Designing a minibinder against a TehB-like methyltransferase domain

The target, a tellurite resistance methyltransferase TehB-like domain-containing protein from Gammaproteobacteria, poses a problem of mixed chemistry. Much of its binding site is made of loops, where polar backbone groups lie beside hydrophobic and charged side chains. A binder must cover the greasy surfaces while giving a partner to any polar group it takes away from water.

Target sequence: MISSPVDKWNQRYLKSSTPNSPAQVLTENLHLLPAQGRALELACGLGGNALLLAKQGLTTEAWDLSEVAINKLQQLSLENNLSINARVVDLNQEPPVAESYDVICVSAYLERTLCSAISNALKPGGLIFYQTFTQQKTDNTGPSNPDFLLESGELFALFADLIPVAYRQESDCGDLSRGLRNQAYLIARKPV

Starting minibinder, 86 residues: SEEIEAFQKELLETMREKGANRENFVAVAKKYGFSDEDAQAMFEEFIELAVERYGNQMKRELQKSEPASEDAIKALEEFLEEVFGD

Modelled complex:
């Protein structure tokens, strides 16, 4: 009997406790992660990146505005015996603590005025993994408001005090069914 | 079905007029028979899709009590198609 919204929803049997897939900046570059250390995911949602970082052996802190998302992530961490400390944080009010993290991961988030605080929060030799939407799009995904869209190469400027390790933005080049489209990512290291 | 179509239509109308926040979403879902728990879970899936496709600022947009943005409406339409479409 598939005539009601409730029946259709129940027929799926998938629930919202499943985190997003981790961002390509992490999944393509796991070899760059340290074997141990402190990691922070900013604006984590249900924590796909945080879960991956913790599974790699990092002591992981995950911040998000949503109390519901944070509670679900904390429960998943306990159930999977992972080292994740999930906290409700409004990044407009509380920047990360200086010189505290070996790894910082940010995806699908852009606040230009926070980038200096993110750099400062890295320990010497620490790495930022940053991925978000660009003005160069191949479809209608991503924010409509250009304030939330990177200009080409802008991550280099936002993190100019860090040493670039890897950058990816393929824009509309080549086979659009493959690669990284609508987004760019930067991995960069704080000087020792 | 007609009830599924009515649910989708009312949800979109509510977002366009009153805002795409949790309270409005959950109220419409409960009107169509969802438990509070399932309505909350459904809203969280909607947020996750919205952030994945339209960026993290959607979290703040989906807290407001003003007419939903173009991105919020697109996100809801995509969510409804994914969950309730054929």
């Amino acid at each position: 009997m598939i005539s009601s919204p409730v029946d259709k929803w129940n027929q799926r049997y998938l629930k919202s406790s499943t985190p997003n897939s981790p961002a390509q900046v992490l999944t393509e570059n796991l070899h760059l992660l340290p074997a141990q250390g402190r990691a922070l995911e900013l604006a984590c949602g249900l924590g796909g990146n945080a879960l991956l970082l913790a599974k790699q052996g990092l002591t992981t802190e995950a911040w998000d505005l949503s109390e519901v998302a944070i509670n679900k992530l904390q429960q998943l961490s306990l159930e999977n015996n992972l080292s994740i400390n999930a906290r409700v944080v409004d990044l407009n009010q509380e920047p990360p603590v200086a010189e505290s993290y070996d790894v910082i991961c940010v995806s699908a988030y852009l606040e230009r005025t926070l980038c200096s605080a993110i750099s400062n929060a890295l320990k010497p030799g620490g790495l930022i993994f940053y991925q978000t939407f660009t003005q160069q799009k191949t479809d209608n995904t991503g924010p409509s408001n250009p304030d939330f869209l990177l200009e080409s190469g802008e991550l280099f400027a936002l993190f100019a005090d860090l040493i670039p390790v890897a950058y990816r933005q393929e824009s509309d080049c080549g086979d659009l069914s493959r690669g990284l489209r609508n987004q760019a990512y930067l991995i960069a290291r704080k000087p020792v | 079905s007609e009830e599924i179509e009515a649910f989708q239509k009312e949800l979109l109308e509510t977002m366009r007029e009153k805002g795409a926040n949790r309270e409005n979403f959950v109220a419409v879902a409960k009107k169509y028979g969802f438990s509070d728990e399932d309505a909350q879970a459904m809203f969280e899936e909607f947020i996750e899709l919205a952030v994945e496709r339209y960026g993290n600022q959607m979290k703040r947009e989906l807290q407001k009590s003003e007419p939903a943005s173009e991105d919020a409406i697109k996100a809801l339409e995509e969510f409804l198609e994914e969950v309730f479409g054929d």

All structures and binding effects described here were computed, and none was tested by experiment. Each candidate was made from the working design, meaning the best one up to that point, and compared with it. Edits always refer to binder residues.

Candidate 1. E48L+D71H was predicted to be strongly deleterious and was discarded. E48, in the binder's third helix, had hydrogen-bonded to target N20 and the backbone of L46. D71, in the fifth helix, had rested against target P143 and hydrogen-bonded to both the side chain and backbone of S144. Leucine cannot make side-chain hydrogen bonds, and histidine differs from aspartate in shape and charge. No reliable bound arrangement emerged, however, and neither edit could be singled out as the cause.

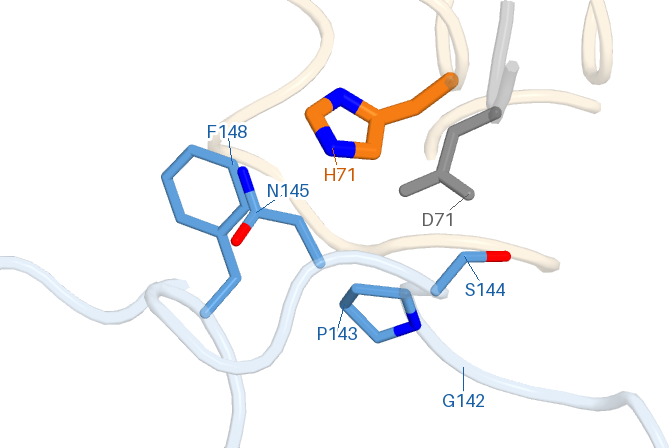
D71H is shown near target P143, S144 and N145, with the old side chain gray, the new one orange and target residues blue. These views use one predicted model apiece and draw its polar contacts as dashes; the text follows the consensus of the predictions, so the two can differ.

Candidate 2. Q57N came out far ahead in the prediction and became the working design. In the loop after the binder's third helix, glutamine had lain against target P143 and F148. Asparagine, one methylene shorter, kept F148, exchanged P143 for Y109 and formed a hydrogen bond to the backbone of target L110. Next door, binder N56 gained a bond to the backbone of target S107, while binder E48 switched partners to target S17 and K72. The shorter amide probably seated this loop better against the target's main chain.

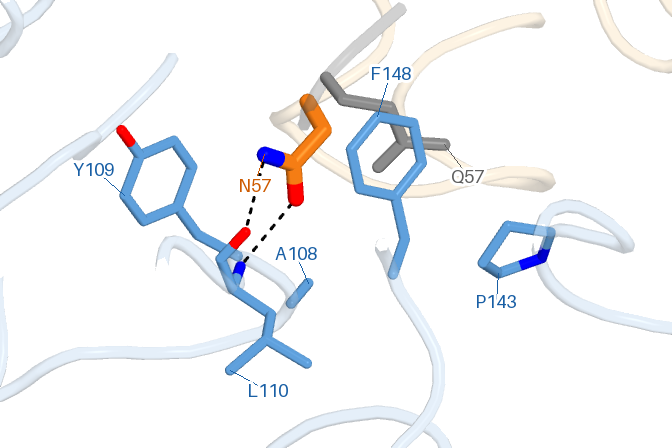
Q57N is shown with target Y109, L110, P143 and F148.

Candidate 3. N57E was set aside after a prediction that it was highly deleterious. Glutamate still touched target F148, but lost both the Y109 contact and the L110 hydrogen bond. It has the length of glutamine, carries a negative charge and lacks an amide donor. Together, the three residues tried here suggested that both short reach and neutral amide chemistry mattered.

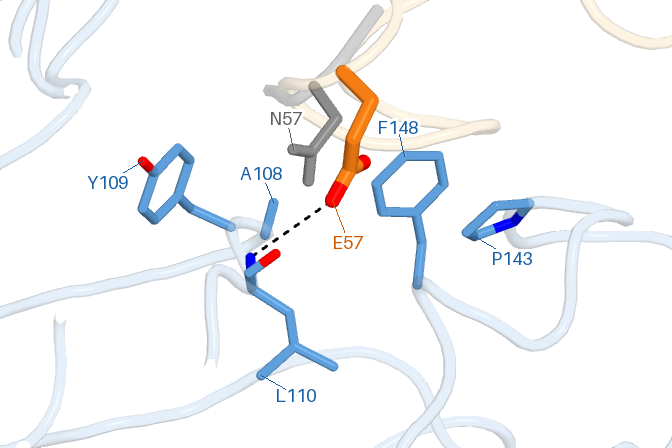
N57E is shown with target Y109, L110 and F148.

Candidate 4. For I4L the prediction was neutral, so isoleucine stayed. In the binder's first helix, I4 had leaned on target S4, P5 and K8, whereas leucine reached only P5. The extra contacts evidently contributed little, or covering the proline ring was sufficient.

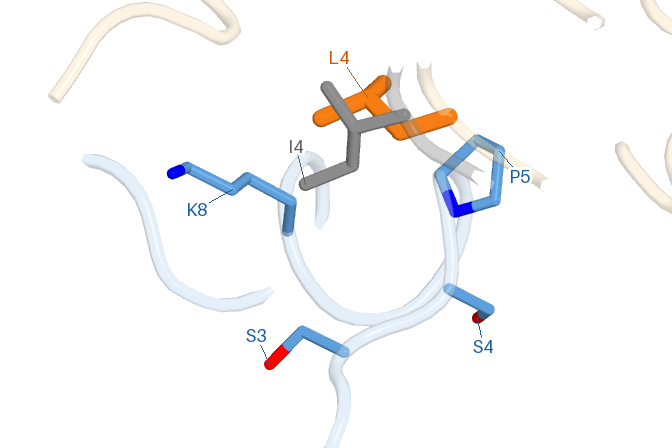
I4L is shown beside target S4, P5 and K8.

Candidate 5. R60Y was predicted to be beneficial and was carried forward. Arginine, in the binder's fourth helix, had touched target L65 and N92 and formed a salt bridge with D90. Tyrosine gave up that bridge, kept the other two contacts, and added contact with target Y109 and a hydrogen bond to the backbone of L91. A rigid ring with a polar tip plausibly suited this mixed surface better than a flexible charged chain.

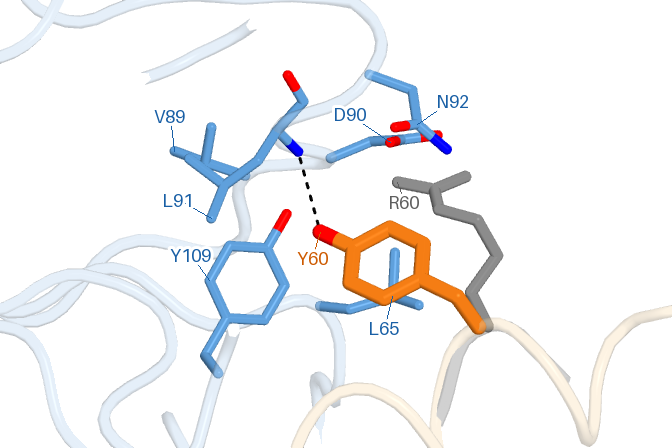
R60Y is shown among target L65, D90, L91, N92 and Y109.

Candidate 6. A41I+R53M came out level in the prediction and was not adopted. Position 41, in the binder's third helix, only grazed target W9 with either side chain. R53, further along that helix, had made a backbone-to-backbone hydrogen bond with target G142, which M53 merely brushed. Neighboring binder Y54 settled against target G142 and P143, and binder G85 bonded to target K8, perhaps making up the difference.

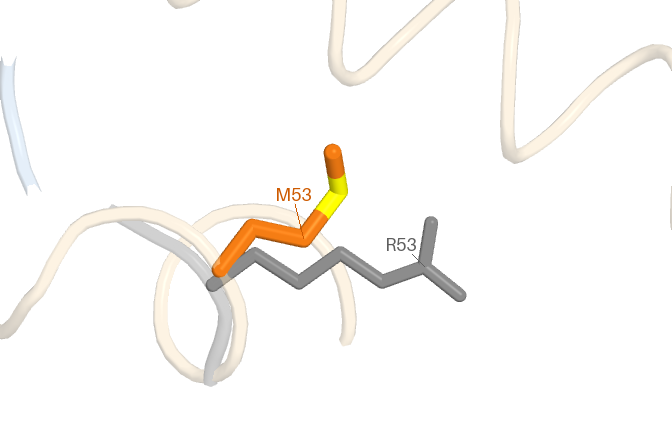
R53M is shown, with no target residue near enough to draw.

Candidate 7. V51I fell behind in the prediction, and the working design kept valine. Neither residue at this position in the binder's third helix held a consistent contact with the target. The contacts therefore offered no explanation for the loss.

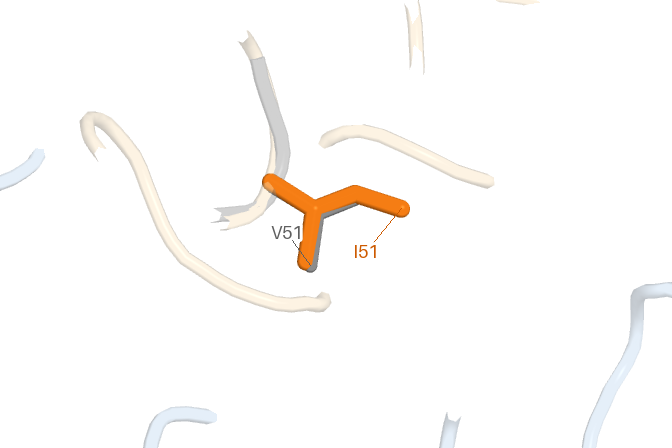
V51I is shown without target residues, as none lies close enough.

Candidate 8. V51I+K59P was predicted to be beneficial, and both edits entered the working design. I51 now lay against target G45 and L46. At the start of the binder's fourth helix, K59 had formed a salt bridge with target D64, whereas proline nestled against L65 and S66. Proline is well tolerated at helix starts, where its ring restricts the backbone. Elsewhere, binder R22 gained a salt bridge with target E67, and binder I47 met target V68. Since V51I alone had been unfavorable, proline apparently changed the fit so that isoleucine could reach the target.

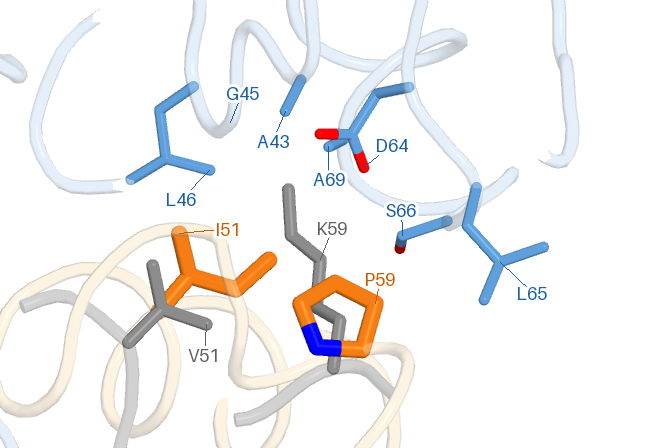
K59P and V51I are shown with target G45, L46, D64, L65 and S66.

Candidate 9. The predicted effect of E82D was neutral, and glutamate was retained. Neither acid made a lasting target contact from this position in the binder's fifth helix. Shortening the side chain preserved its charge and presumably left little for the interface to respond to.

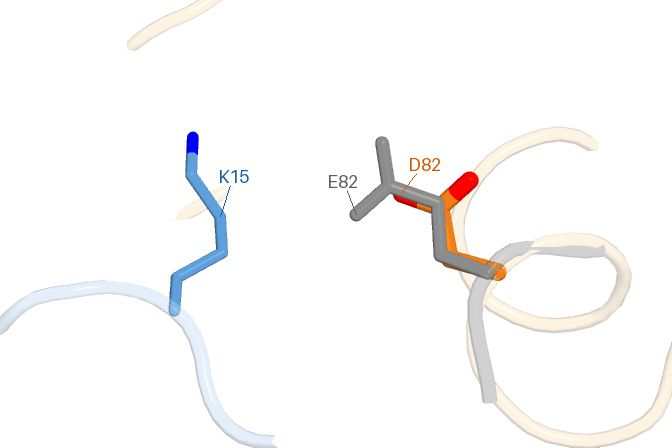
E82D is shown near target K15.

Candidate 10. I51V was deleterious in the prediction, so I51 remained. With one carbon fewer, valine no longer reached target G45 and L46, and the binder's R22 salt bridge and I47 contact also disappeared. Because P59 was still present, this reversal showed that isoleucine contributed in the company of proline. The same residue could thus be favored or disfavored depending on its surroundings.

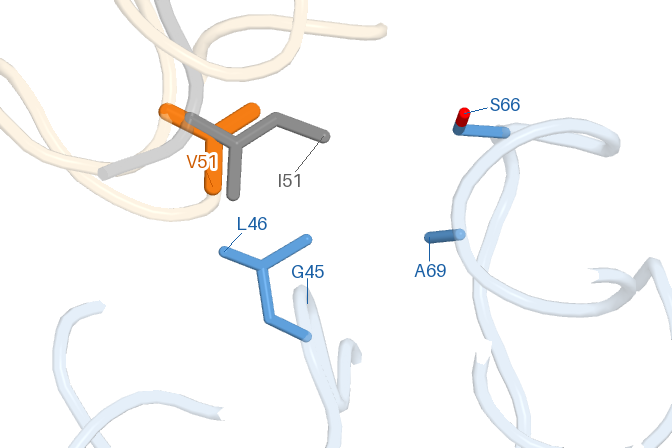
I51V is shown with target G45, L46, S66 and A69.

Candidate 11. Y60Q came out behind in the prediction and was dropped. Glutamine kept contact with target L65 but lost Y109 and the hydrogen bond to the L91 backbone. Polarity alone seemed insufficient here. Of the residues tried, only tyrosine joined all three partners, probably because its ring supplied a broad surface and held the hydroxyl in position.

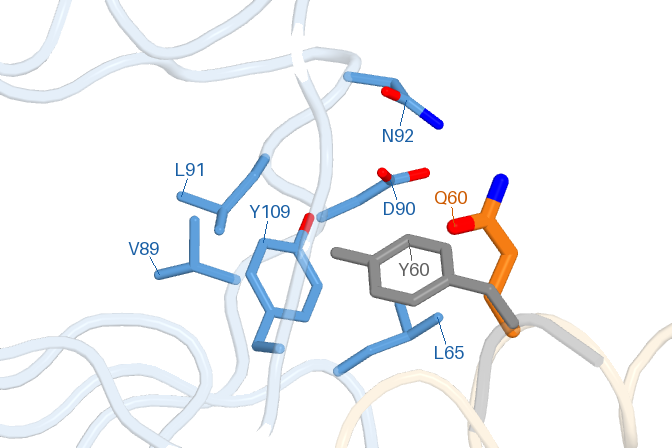
Y60Q is shown with target L65, L91 and Y109.

Candidate 12. I51W was predicted to be severely deleterious, leaving the working design unchanged. Tryptophan touched target L46, S66 and A69 but no longer G45. Binder E48 came away from target L46, and the R22 salt bridge was lost. The bulky indole probably disturbed the fit of the third helix, even though it found new neighbors.

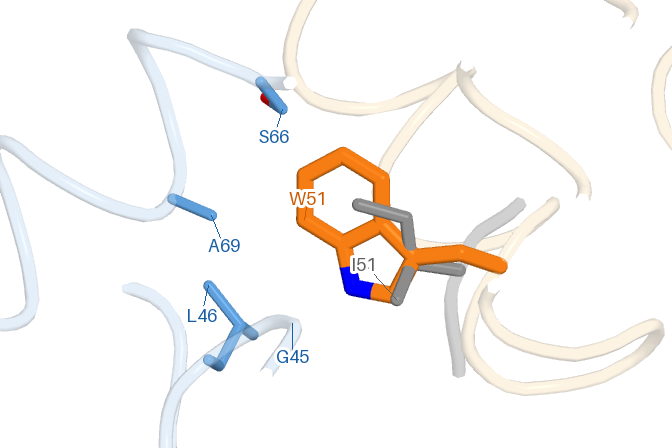
I51W is shown among target G45, L46, S66 and A69.

Candidate 13. With P59G the prediction fell far behind, and proline was kept. Proline had fitted against target L65 and S66, while glycine scarcely reached L65. Glycine removes the ring's nonpolar surface and also frees the backbone. Either loss could have mattered, and this edit could not separate them.

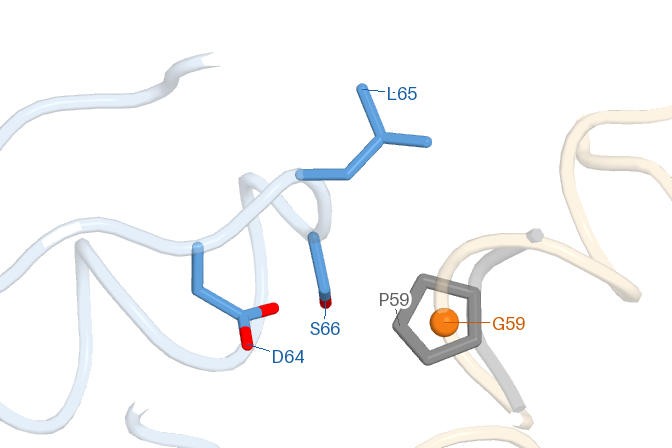
P59G is shown beside target D64, L65 and S66.

Candidate 14. F43R was predicted to be deleterious and was not taken up. Phenylalanine, in the binder's third helix, had only skimmed target V68, and arginine made no persistent contact. Direct contacts explained little, though the binder's R22 bridge to target E67 and E48 contact with target L46 were lost. One possibility is that the aromatic ring supported the binder's own fold.

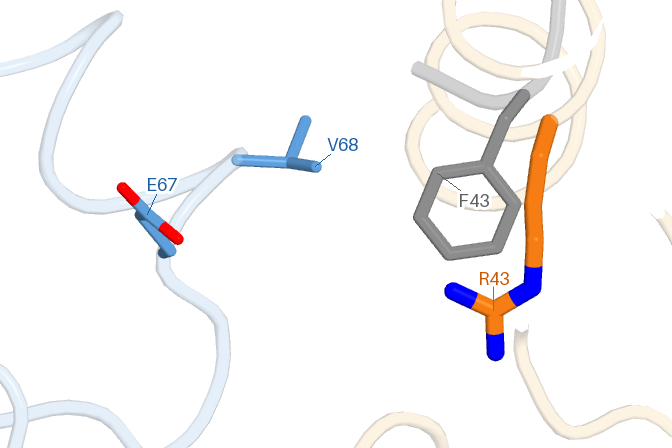
F43R is shown near target E67 and V68.

Candidate 15. I4V made no appreciable difference in the prediction, so I4 stayed. Valine kept target S4 and P5 but let go of S3 and K8, and K8 formed a salt bridge with binder D86. Isoleucine, leucine and valine all covered P5 and fared alike, suggesting tolerance for aliphatic shape here.

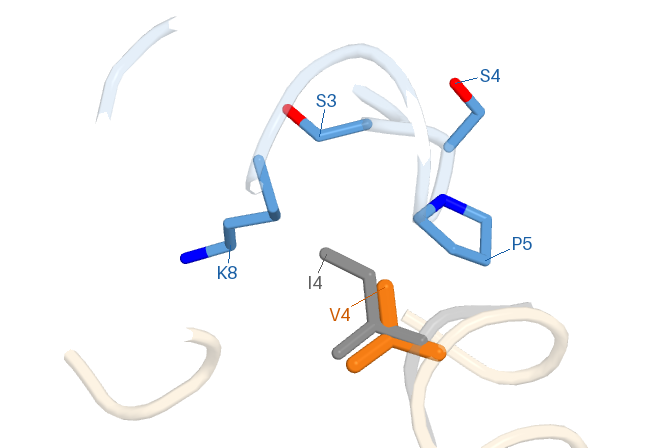
I4V is shown with target S3, S4, P5 and K8.

Candidate 16. D38M was predicted to be neutral and was left out. In the binder's third helix, aspartate had rested on target W9, whereas methionine lay against V6. Adding a hydrophobic side chain apparently just traded one modest contact for another.

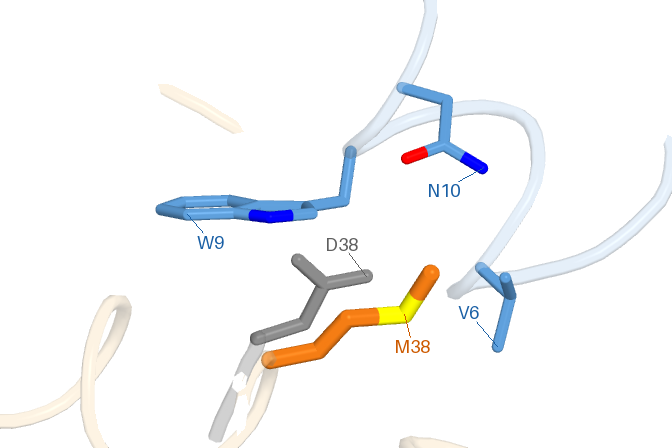
D38M is shown beside target V6, W9 and N10.

Candidate 17. F7Y+N56Y came out behind in the prediction, and neither edit was kept. Position 7, in the binder's first helix, covered target P5 with either ring. In the binder's loop, N56 had hydrogen-bonded to the backbones of target A43, S107 and A108. Tyrosine preserved the main-chain bond to A108 but lost the other two, instead bonding to target N20 and touching C44, G45 and Y109. Broader contact may have been poor compensation for those backbone bonds, although F7Y could also have contributed.

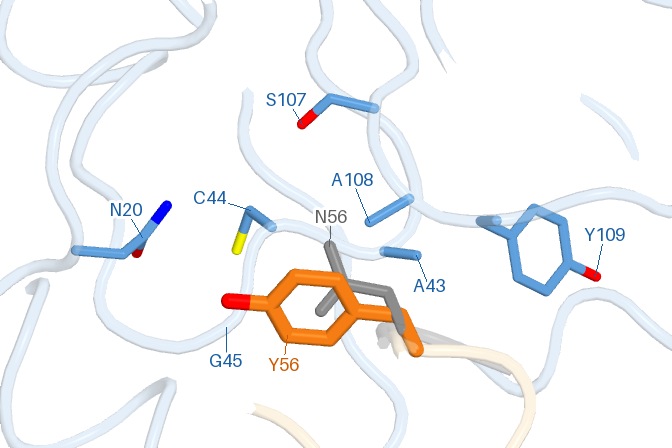
N56Y is shown among target N20, A43, G45, S107, A108 and Y109.

Candidate 18. I51T proved deleterious in the prediction and was discarded. Threonine is branched like isoleucine, but shorter and polar, and it held no contact with target G45 or L46. As with valine, the binder's R22 and I47 contacts vanished too. With P59 in place, this position seemed to need a nonpolar side chain of intermediate size.

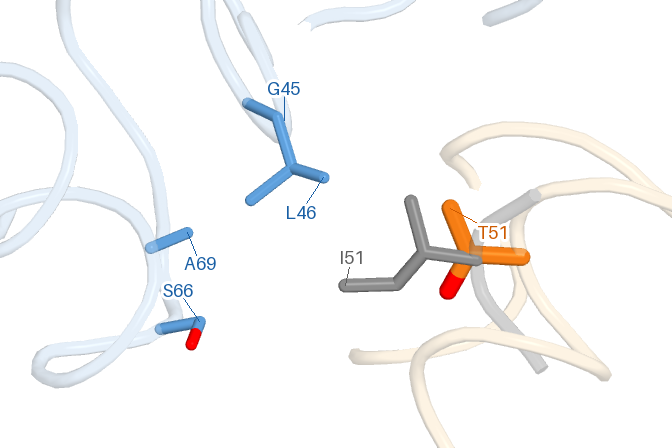
I51T is shown with target G45, L46, S66 and A69.

The best design overall was candidate 8, carrying V51I+Q57N+K59P+R60Y. It came out far ahead of the starting design in the prediction, with a confidently modeled interface.

Final sequence: SEEIEAFQKELLETMREKGANRENFVAVAKKYGFSDEDAQAMFEEFIELAIERYGNNMPYELQKSEPASEDAIKALEEFLEEVFGD

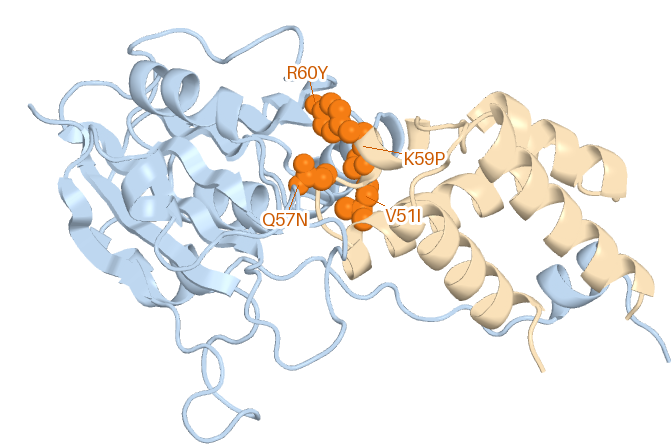
The final complex is shown with the target pale blue, the binder pale orange and the side chains changed from the start as orange spheres.

The predictions favored a closely fitted stretch from binder position 51 to 60. Position 57 did best with a short neutral amide that could reach the backbone of target L110. Position 60 called for tyrosine, spanning target L65 and Y109 and bonding to the L91 backbone. Proline at 59, against target L65 and S66, worked together with isoleucine at 51, against target G45 and L46. Binder N56, with its bonds to target backbone, also appeared worth preserving, on less direct evidence.

Around this core, binder F7, F34, M42 and F84 covered the target's hydrophobic P5 and W9 patch, and binder D71 bonded to target S144, though their individual contributions were not isolated. Positions 4, 38 and 82 tolerated the edits tried. The predictions argued against glutamate at 57, glycine at 59, glutamine at 60, arginine at 43, the pair E48L+D71H, and shorter or much bulkier residues at 51 once P59 was present. Overall, they favored snug packing and hydrogen bonds to the target's loop backbones, even at the price of the original salt bridges to target D64 and D90.